Biochemist: A loop tryptophan stands out at this site on bacterial AP4A hydrolase, and our binder is a nanobody.

The target sequence is MKKEFSAGGVLFKDGEVLLIKTPSNVWSFPKGNIEPGEKPEETAVREVWEETGVKGEILDYIGEIHYWYTLKGERIFKTVKYYLMKYKEGEPRPSWEVKDAKFFPIKEAKKLLKYKGDKEIFEKALKLKEKFKL

The starting nanobody is EVQLVESGGGLVQPGGSLTLSCAASGSIFSEYNFAWYRQAPGKKRELVAGITISGTTYYMDSVKGRFTISRDNAKNSVYLQMNSLRAEDTAVYYCAAQHVSHDDLKYWGQGTLVTVSS

The two are predicted to dock like this:
Amino acid sequence: MKKEFSAGGVLFKDGEVLLIKTPSNVWSFPKGNIEPGEKPEETAVREVWEETGVKGEILDYIGEIHYWYTLKGERIFKTVKYYLMKYKEGEPRPSWEVKDAKFFPIKEAKKLLKYKGDKEIFEKALKLKEKFKL
Amino acid sequence: EVQLVESGGGLVQPGGSLTLSCAASGSIFSEYNFAWYRQAPGKKRELVAGITISGTTYYMDSVKGRFTISRDNAKNSVYLQMNSLRAEDTAVYYCAAQHVSHDDLKYWGQGTLVTVSS
């Protein structure tokens, strides 16, 4: 059994949330694998920047999701930690990893997110957002 | 599963040039996006340049104008041309690949060392 650990960000700017379009044409949150010697918070900031060109500041921990996937006959148990972030600078753009990156209004983002785990993380992020007056 | 083997690293003086190569095998090369990363001693691995299946390229600010990423589908290879090298470019350089239809999965080479020193 292989395990993978990733971290990502739910980043807000002016009441809108940053999403990326995956290679499989699904809108989701930016995230990536934690590198050796990296804290999950560092991964979240780095991967948001690498995938989107946007720099953000961590405000709080949101939670984590877990899921299984199979690749070439191996089952992989994936854990993704998510952090609440606010915009600092940069303009969203595609990258070598993702097809698109864009800010969306909250109502539109709720419709675009398809995975159950993403929906759950977004609902938790919206509650935390009120605490920080984002 | 794609396998990646880097080559072309070595010792070079400041202001010099090197070409890194990444040979890809074990999968269909044209279905992958590629990138070069580097890791200096005591530092985190960082993205240097990326290239998509359509040929679109991305560069970190500090290497723009000095480094060029390219791909050759006929040779199943990715290249990093490094010009005007500086001491801060000293690092182990890694080739990375991601299939255009497979989210969340990167493949890594073993790395090739570049040392920029007088």

How do they meet?

Structural biologist: Residues from the framework and all three CDRs surround that tryptophan, target Trp96, while CDR3 also reaches charged target residues such as Lys31 and Glu97. Numbering is sequential along each chain, not an antibody scheme. All structures and outcomes here come from computation, not measurement.

Biochemist: The first step mutates binder Ala96, which rests against target Trp96. Does the Ala96Trp variant lose affinity?

Structural biologist: Yes, predicted affinity is lost, so the start remains the incumbent, our best design so far. The new ring touches target Trp96 and Glu97, but the pose shifts and binder Asn33 loses its hydrogen bond to the target Trp96 backbone. The indole is probably too bulky here.

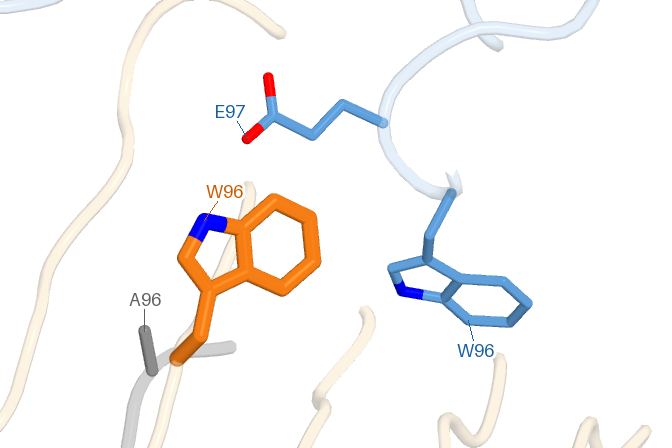
Ala96Trp, with the old side chain in gray, the new one in orange, and target Trp96 and Glu97 in blue. Only one of the repeated predictions is pictured each time, with dashes for its possible hydrogen bonds; only those that persist from model to model count as bonds in the text.

Biochemist: Thr52 in CDR2 only grazes target Ser95 and Trp96. Explain what Thr52Asn does to binding.

Structural biologist: It leaves predicted binding about unchanged and is not kept. The asparagine finds no lasting contact, and the threonine apparently has little to lose.

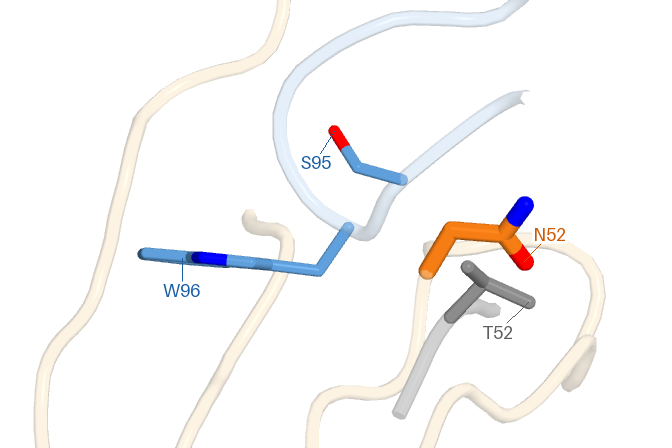
Thr52Asn near target Ser95 and Trp96.

Biochemist: Tyr58 in CDR2 lies against target Pro94, Ser95 and Trp96. Can Tyr58Ser be regarded as beneficial?

Structural biologist: No, it is predicted to be inconsequential, and the incumbent stays. Serine gives up the packing on that loop, and the contacts do not explain why this costs so little.

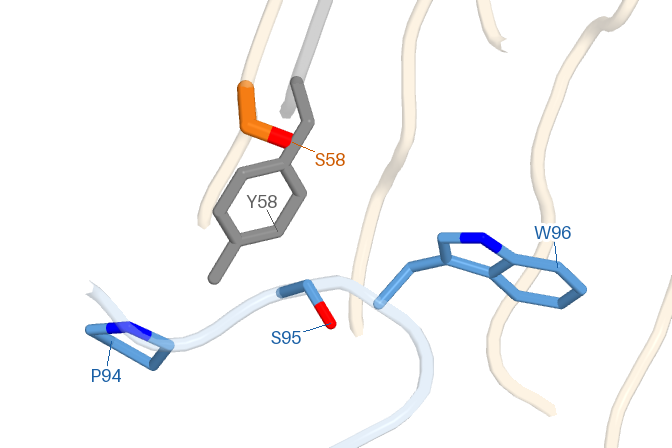
Tyr58Ser beside target Pro94, Ser95 and Trp96.

Biochemist: Tyr58Phe/Asp103Thr changes that same tyrosine along with CDR3 Asp103, which hydrogen-bonds to target Thr22 and Ser24. Tighter, looser, or the same binding?

Structural biologist: Tighter, as modelled, and this becomes the incumbent. Phe58 keeps the ring's packing, while Thr103 trades the hydrogen bonds for contact with target Pro23. Binder Val100 also meets that proline, and binder Asp104 gains a main-chain hydrogen bond with target Asn33. CDR3 may be seated better, but neither mutation can be credited alone.

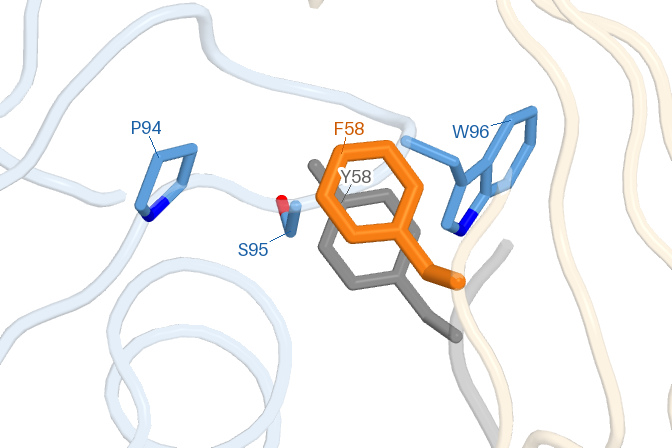
Tyr58Phe beside target Pro94, Ser95 and Trp96.

Biochemist: The binder's own Asn33, in CDR1, touches target Trp96 and hydrogen-bonds to its backbone. Is Asn33Tyr likely to reinforce the interaction?

Structural biologist: No, it is predicted to undermine it severely, so asparagine stays. No reliable bound arrangement emerges. My inference is that tyrosine cannot reproduce the small amide's hydrogen bond.

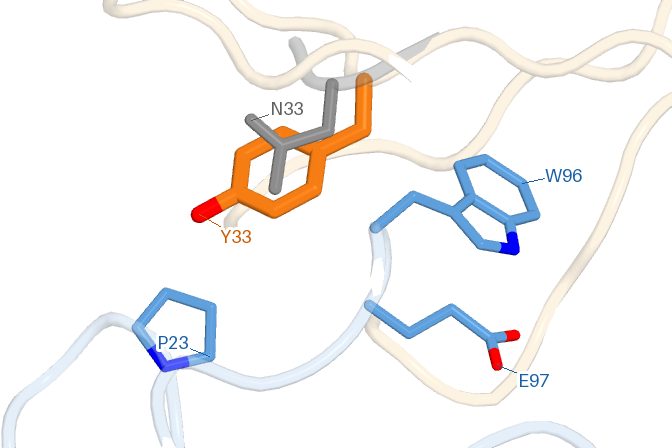
Asn33Tyr with target Pro23, Trp96 and Glu97.

Biochemist: Leu105 in CDR3 just brushes target Glu4, Asn33, Tyr69 and Leu71. Is Leu105Arg likely to make the binder stickier?

Structural biologist: Yes, it is expected to be stickier, and Arg105 joins the incumbent. It lies against target Glu4 and forms a salt bridge with it. A long, positive side chain seems to suit this acidic strand residue, whose charge leucine cannot complement.

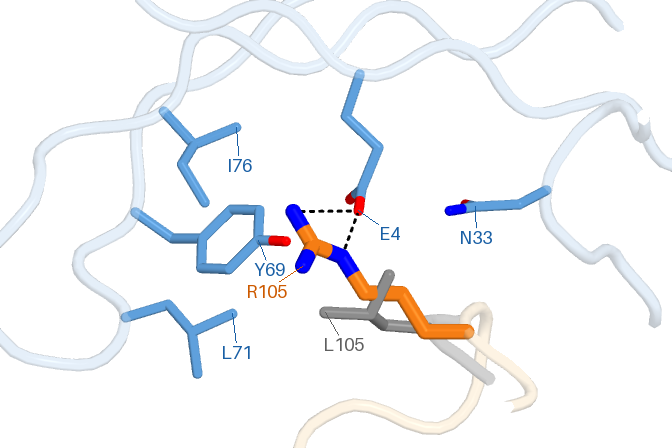
Leu105Arg among target Glu4, Asn33, Tyr69, Leu71 and Ile76.

Biochemist: Ile28 in CDR1 has no persistent contact with the target. Does the Ile28Thr variant lose affinity?

Structural biologist: No, computed affinity is roughly preserved, and the incumbent stands. Threonine finds no partner either, which probably explains the indifference.

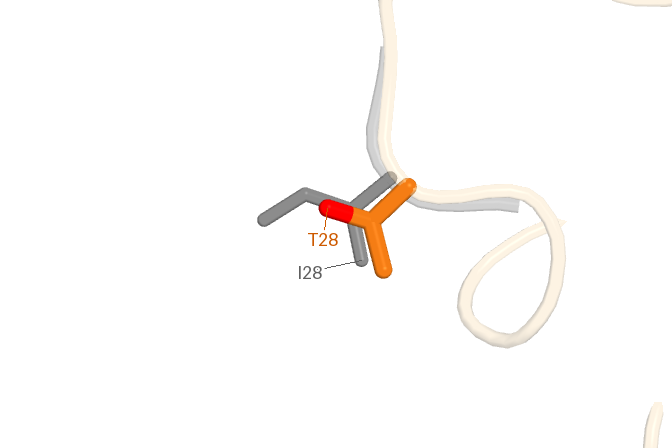
Ile28Thr, with no target residue close enough to draw.

Biochemist: In CDR3, Asp104 forms salt bridges with target Lys31 and Lys78, and Lys106 with target Glu47, Glu50 and Glu97. Explain what Asp104Gln/Lys106His does to binding.

Structural biologist: It greatly impairs predicted binding and is dropped. Gln104 instead meets target Tyr67, Tyr69 and, through a backbone hydrogen bond, Lys78. His106 touches target Trp96 and hydrogen-bonds to Glu97. Losing the salt bridges at both positions is the likely cause, though this step cannot apportion the damage.

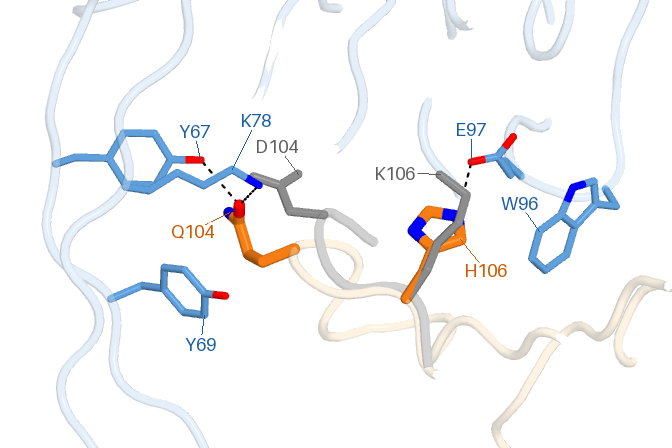
Asp104Gln/Lys106His, with the old binder laid onto the new pose, near target Tyr67, Tyr69, Lys78, Trp96 and Glu97.

Biochemist: Gln98 in CDR3 sits against target Trp96 and Glu97, hydrogen-bonding to the latter. Can Gln98Met be regarded as beneficial?

Structural biologist: Yes, it is predicted to be beneficial and is carried forward. Methionine keeps both packing partners without the hydrogen bond. Its flexible, nonpolar chain plausibly suits the indole better and is cheaper to bury than an amide.

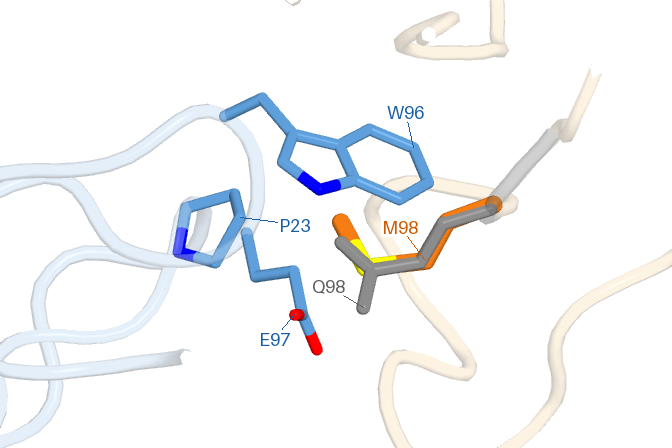
Gln98Met near target Pro23, Trp96 and Glu97.

Biochemist: Binder Arg105 now touches target Leu71 as well as pairing with Glu4. What is your verdict on the reversal, Arg105Leu: tighter, looser, or the same?

Structural biologist: Looser, by prediction, so arginine stays. Leucine only skims those residues and the salt bridge disappears, which supports the value of the charge pair in this background too.

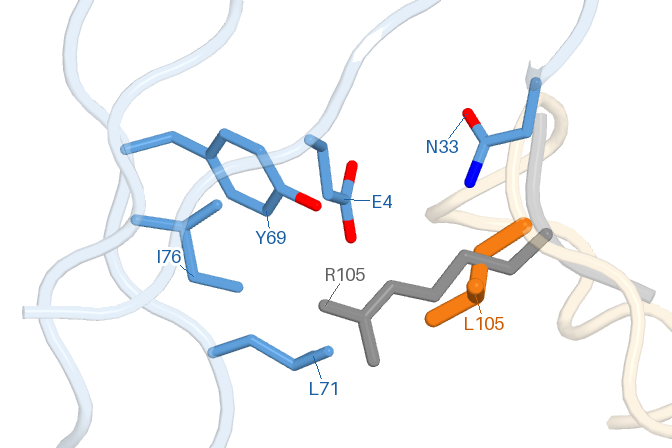
Arg105Leu among target Glu4, Asn33, Tyr69, Leu71 and Ile76.

Biochemist: Phe34 in CDR1 hardly reaches target Trp96. Is the interaction likely to be reinforced by Phe34Met?

Structural biologist: No, the modelled interaction is left much as it is, and the incumbent remains. Methionine is equally marginal to the interface, perhaps because this position usually faces the nanobody's core.

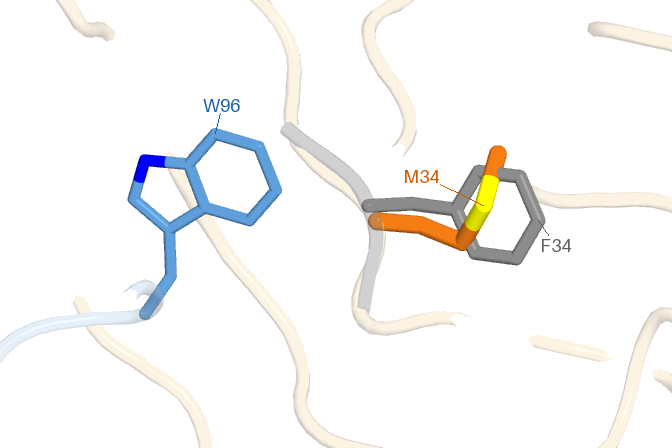
Phe34Met near target Trp96.

Biochemist: Ile51Tyr/Arg105Phe alters a CDR2 residue at the fringe of target Trp96, plus the arginine paired with target Glu4. Is it likely to make the binder stickier?

Structural biologist: No, it is predicted to be far less sticky and is set aside. The placement is too uncertain to read contacts from. Phenylalanine cannot form the salt bridge, but the tyrosine may do harm of its own.

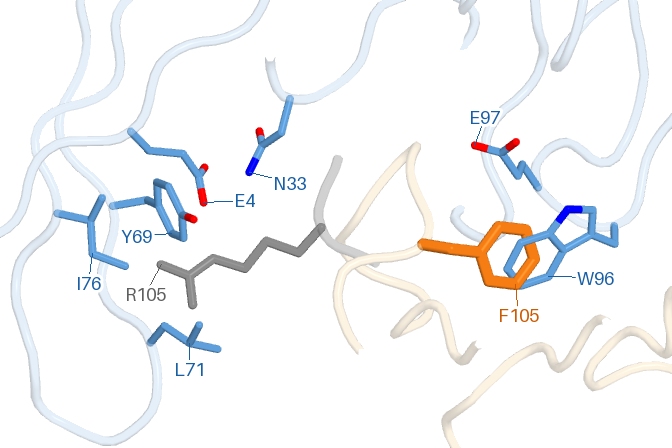
Arg105Phe, with the variant laid onto the earlier design's pose, near target residues including Glu4, Tyr69 and Leu71.

Biochemist: Binder Asn33 still hydrogen-bonds to the target Trp96 backbone. With Met98 and Arg105 now in the incumbent, does the Asn33Tyr variant lose affinity?

Structural biologist: Yes, predicted affinity falls, and asparagine is retained. This time tyrosine settles against target Pro23 and Trp96, but the hydrogen bond is gone and binder Ala96 loses contact with the tryptophan. The added packing apparently fails to compensate.

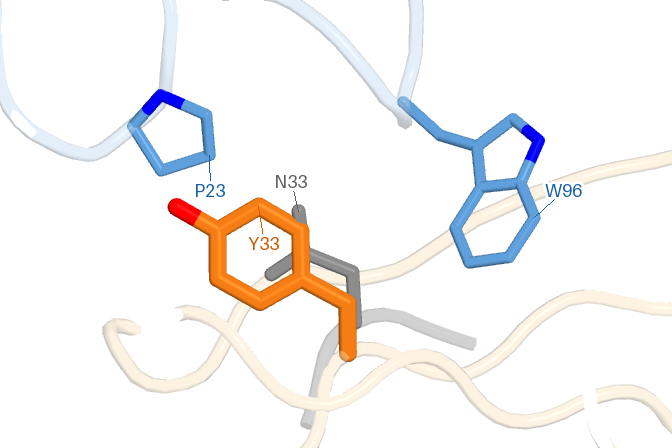
Asn33Tyr beside target Pro23 and Trp96.

Biochemist: Ser27 in CDR1 makes glancing contact with target Lys72. Explain what Ser27Thr does to binding.

Structural biologist: It leaves computed binding essentially unchanged and is not adopted. Threonine has no stable target contact, suggesting that this edge contributes little.

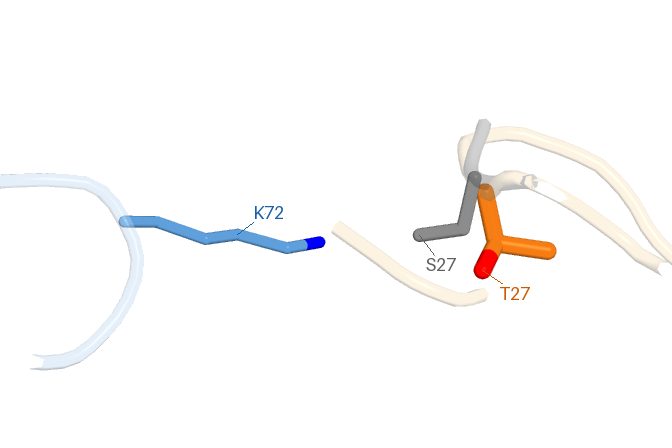
Ser27Thr near target Lys72.

Biochemist: Gly50 in CDR2 lies just within reach of target Trp96. Can Gly50Leu be regarded as beneficial?

Structural biologist: No, it is predicted to be highly detrimental, so glycine stays. There is no trustworthy complex to inspect, but a side chain here may take space that the target's tryptophan loop needs.

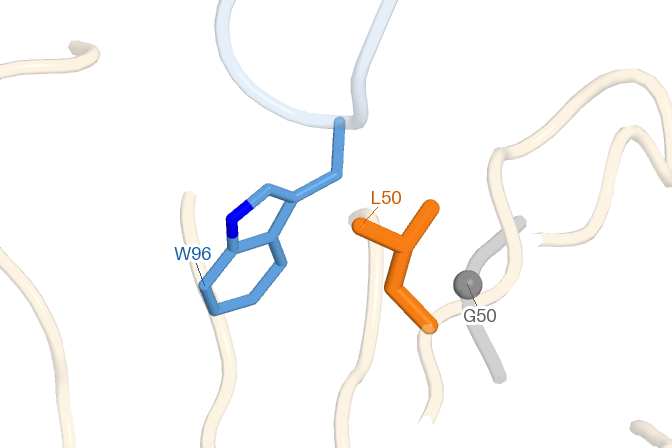
Gly50Leu beside target Trp96.

Biochemist: Besides pairing with target Lys31 and Lys78, binder Asp104 hydrogen-bonds to target Ser6 and, backbone to backbone, target Asn33. Give a verdict on Asp104Asn: tighter, looser, or the same?

Structural biologist: Much looser in the prediction, and the incumbent holds. Like glutamine earlier, asparagine loses the salt bridges and meets target Tyr67 and Tyr69 instead. Binder Val100 and His102 also lose their packing. Since the shape hardly changes, the negative charge probably anchors this stretch of CDR3.

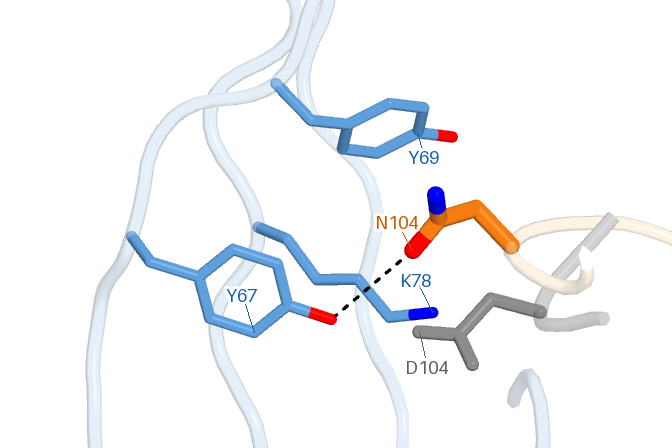
Asp104Asn, with the old binder laid onto the new pose, near target Tyr67, Tyr69 and Lys78.

Biochemist: Gly50Met/His102Val changes the glycine near target Trp96 and a CDR3 histidine resting on target Tyr69 and Leu71. Is it likely to reinforce the interaction?

Structural biologist: No, the modelled interaction is badly undermined, and neither mutation is kept. Met50 reaches target Ser95 and Trp96, but binder Leu47 and Phe58 lose hold of the tryptophan, and Val102 has no steady partner. Crowding would fit both this and Gly50Leu, although losing the histidine may also matter.

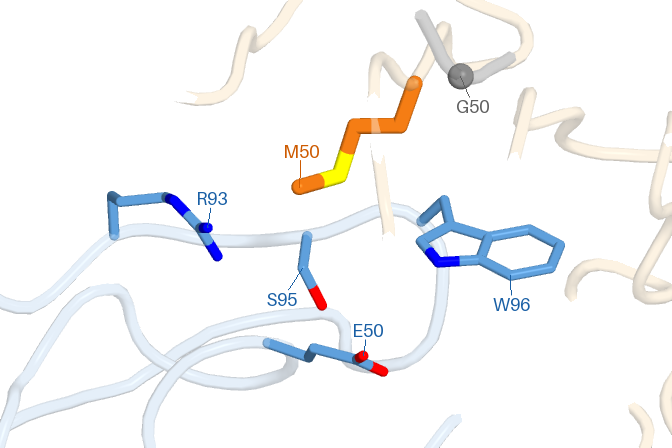
Gly50Met among target Glu50, Arg93, Ser95 and Trp96.

Biochemist: Arg105Val replaces the binder arginine lying against target Glu4 and Leu71. Is it likely to make the binder stickier?

Structural biologist: No, it is expected to be far less sticky, so arginine remains. Valine only grazes target Glu4, Asn33 and Tyr69. Like leucine it lacks the charge, and its short, branched shape may add to the penalty.

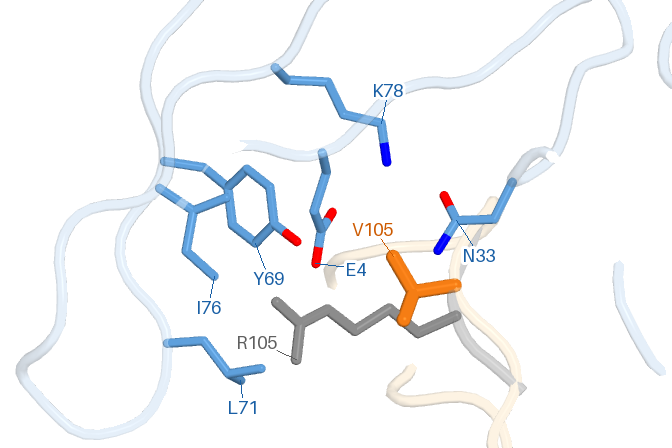
Arg105Val among target Glu4, Asn33, Tyr69, Leu71, Ile76 and Lys78.

Biochemist: Which design ranks best overall?

Structural biologist: The one carrying Tyr58Phe/Gln98Met/Asp103Thr/Leu105Arg, which is predicted to bind far better than the start, with a confidently modelled interface.

Its sequence is EVQLVESGGGLVQPGGSLTLSCAASGSIFSEYNFAWYRQAPGKKRELVAGITISGTTFYMDSVKGRFTISRDNAKNSVYLQMNSLRAEDTAVYYCAAMHVSHTDRKYWGQGTLVTVSS

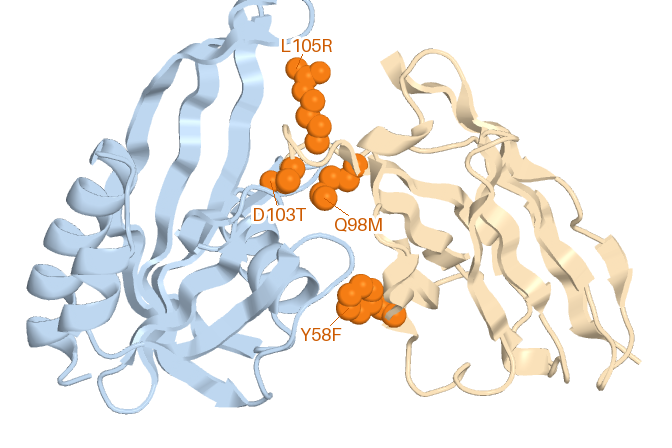
The whole final complex, with the target pale blue, the binder pale orange, and side chains that differ from the start as orange spheres.

Biochemist: So what does this target want from a binder?

Structural biologist: The predictions favor a snug, uncrowded pocket for target Trp96. On the binder, that means Asn33 for the backbone hydrogen bond, small residues at Gly50 and Ala96, and nonpolar Met98. Tyr37, Leu47 and Phe58 also line the pocket, though the ring at 58 seems dispensable in the starting design.

They also favor matched charges along CDR3: Asp104 for target Lys31 and Lys78, and Arg105 for target Glu4. Binder Lys106 faces the target's glutamates, while His102 and Thr103 supply packing, but those three are changed only alongside other mutations. The substitutions at binder positions 27, 28, 34 and 52 make little difference. What the predictions warn against is added bulk at binder positions 33, 50 and 96, and neutralizing the CDR3 salt bridges, even by a change as small as aspartate to asparagine.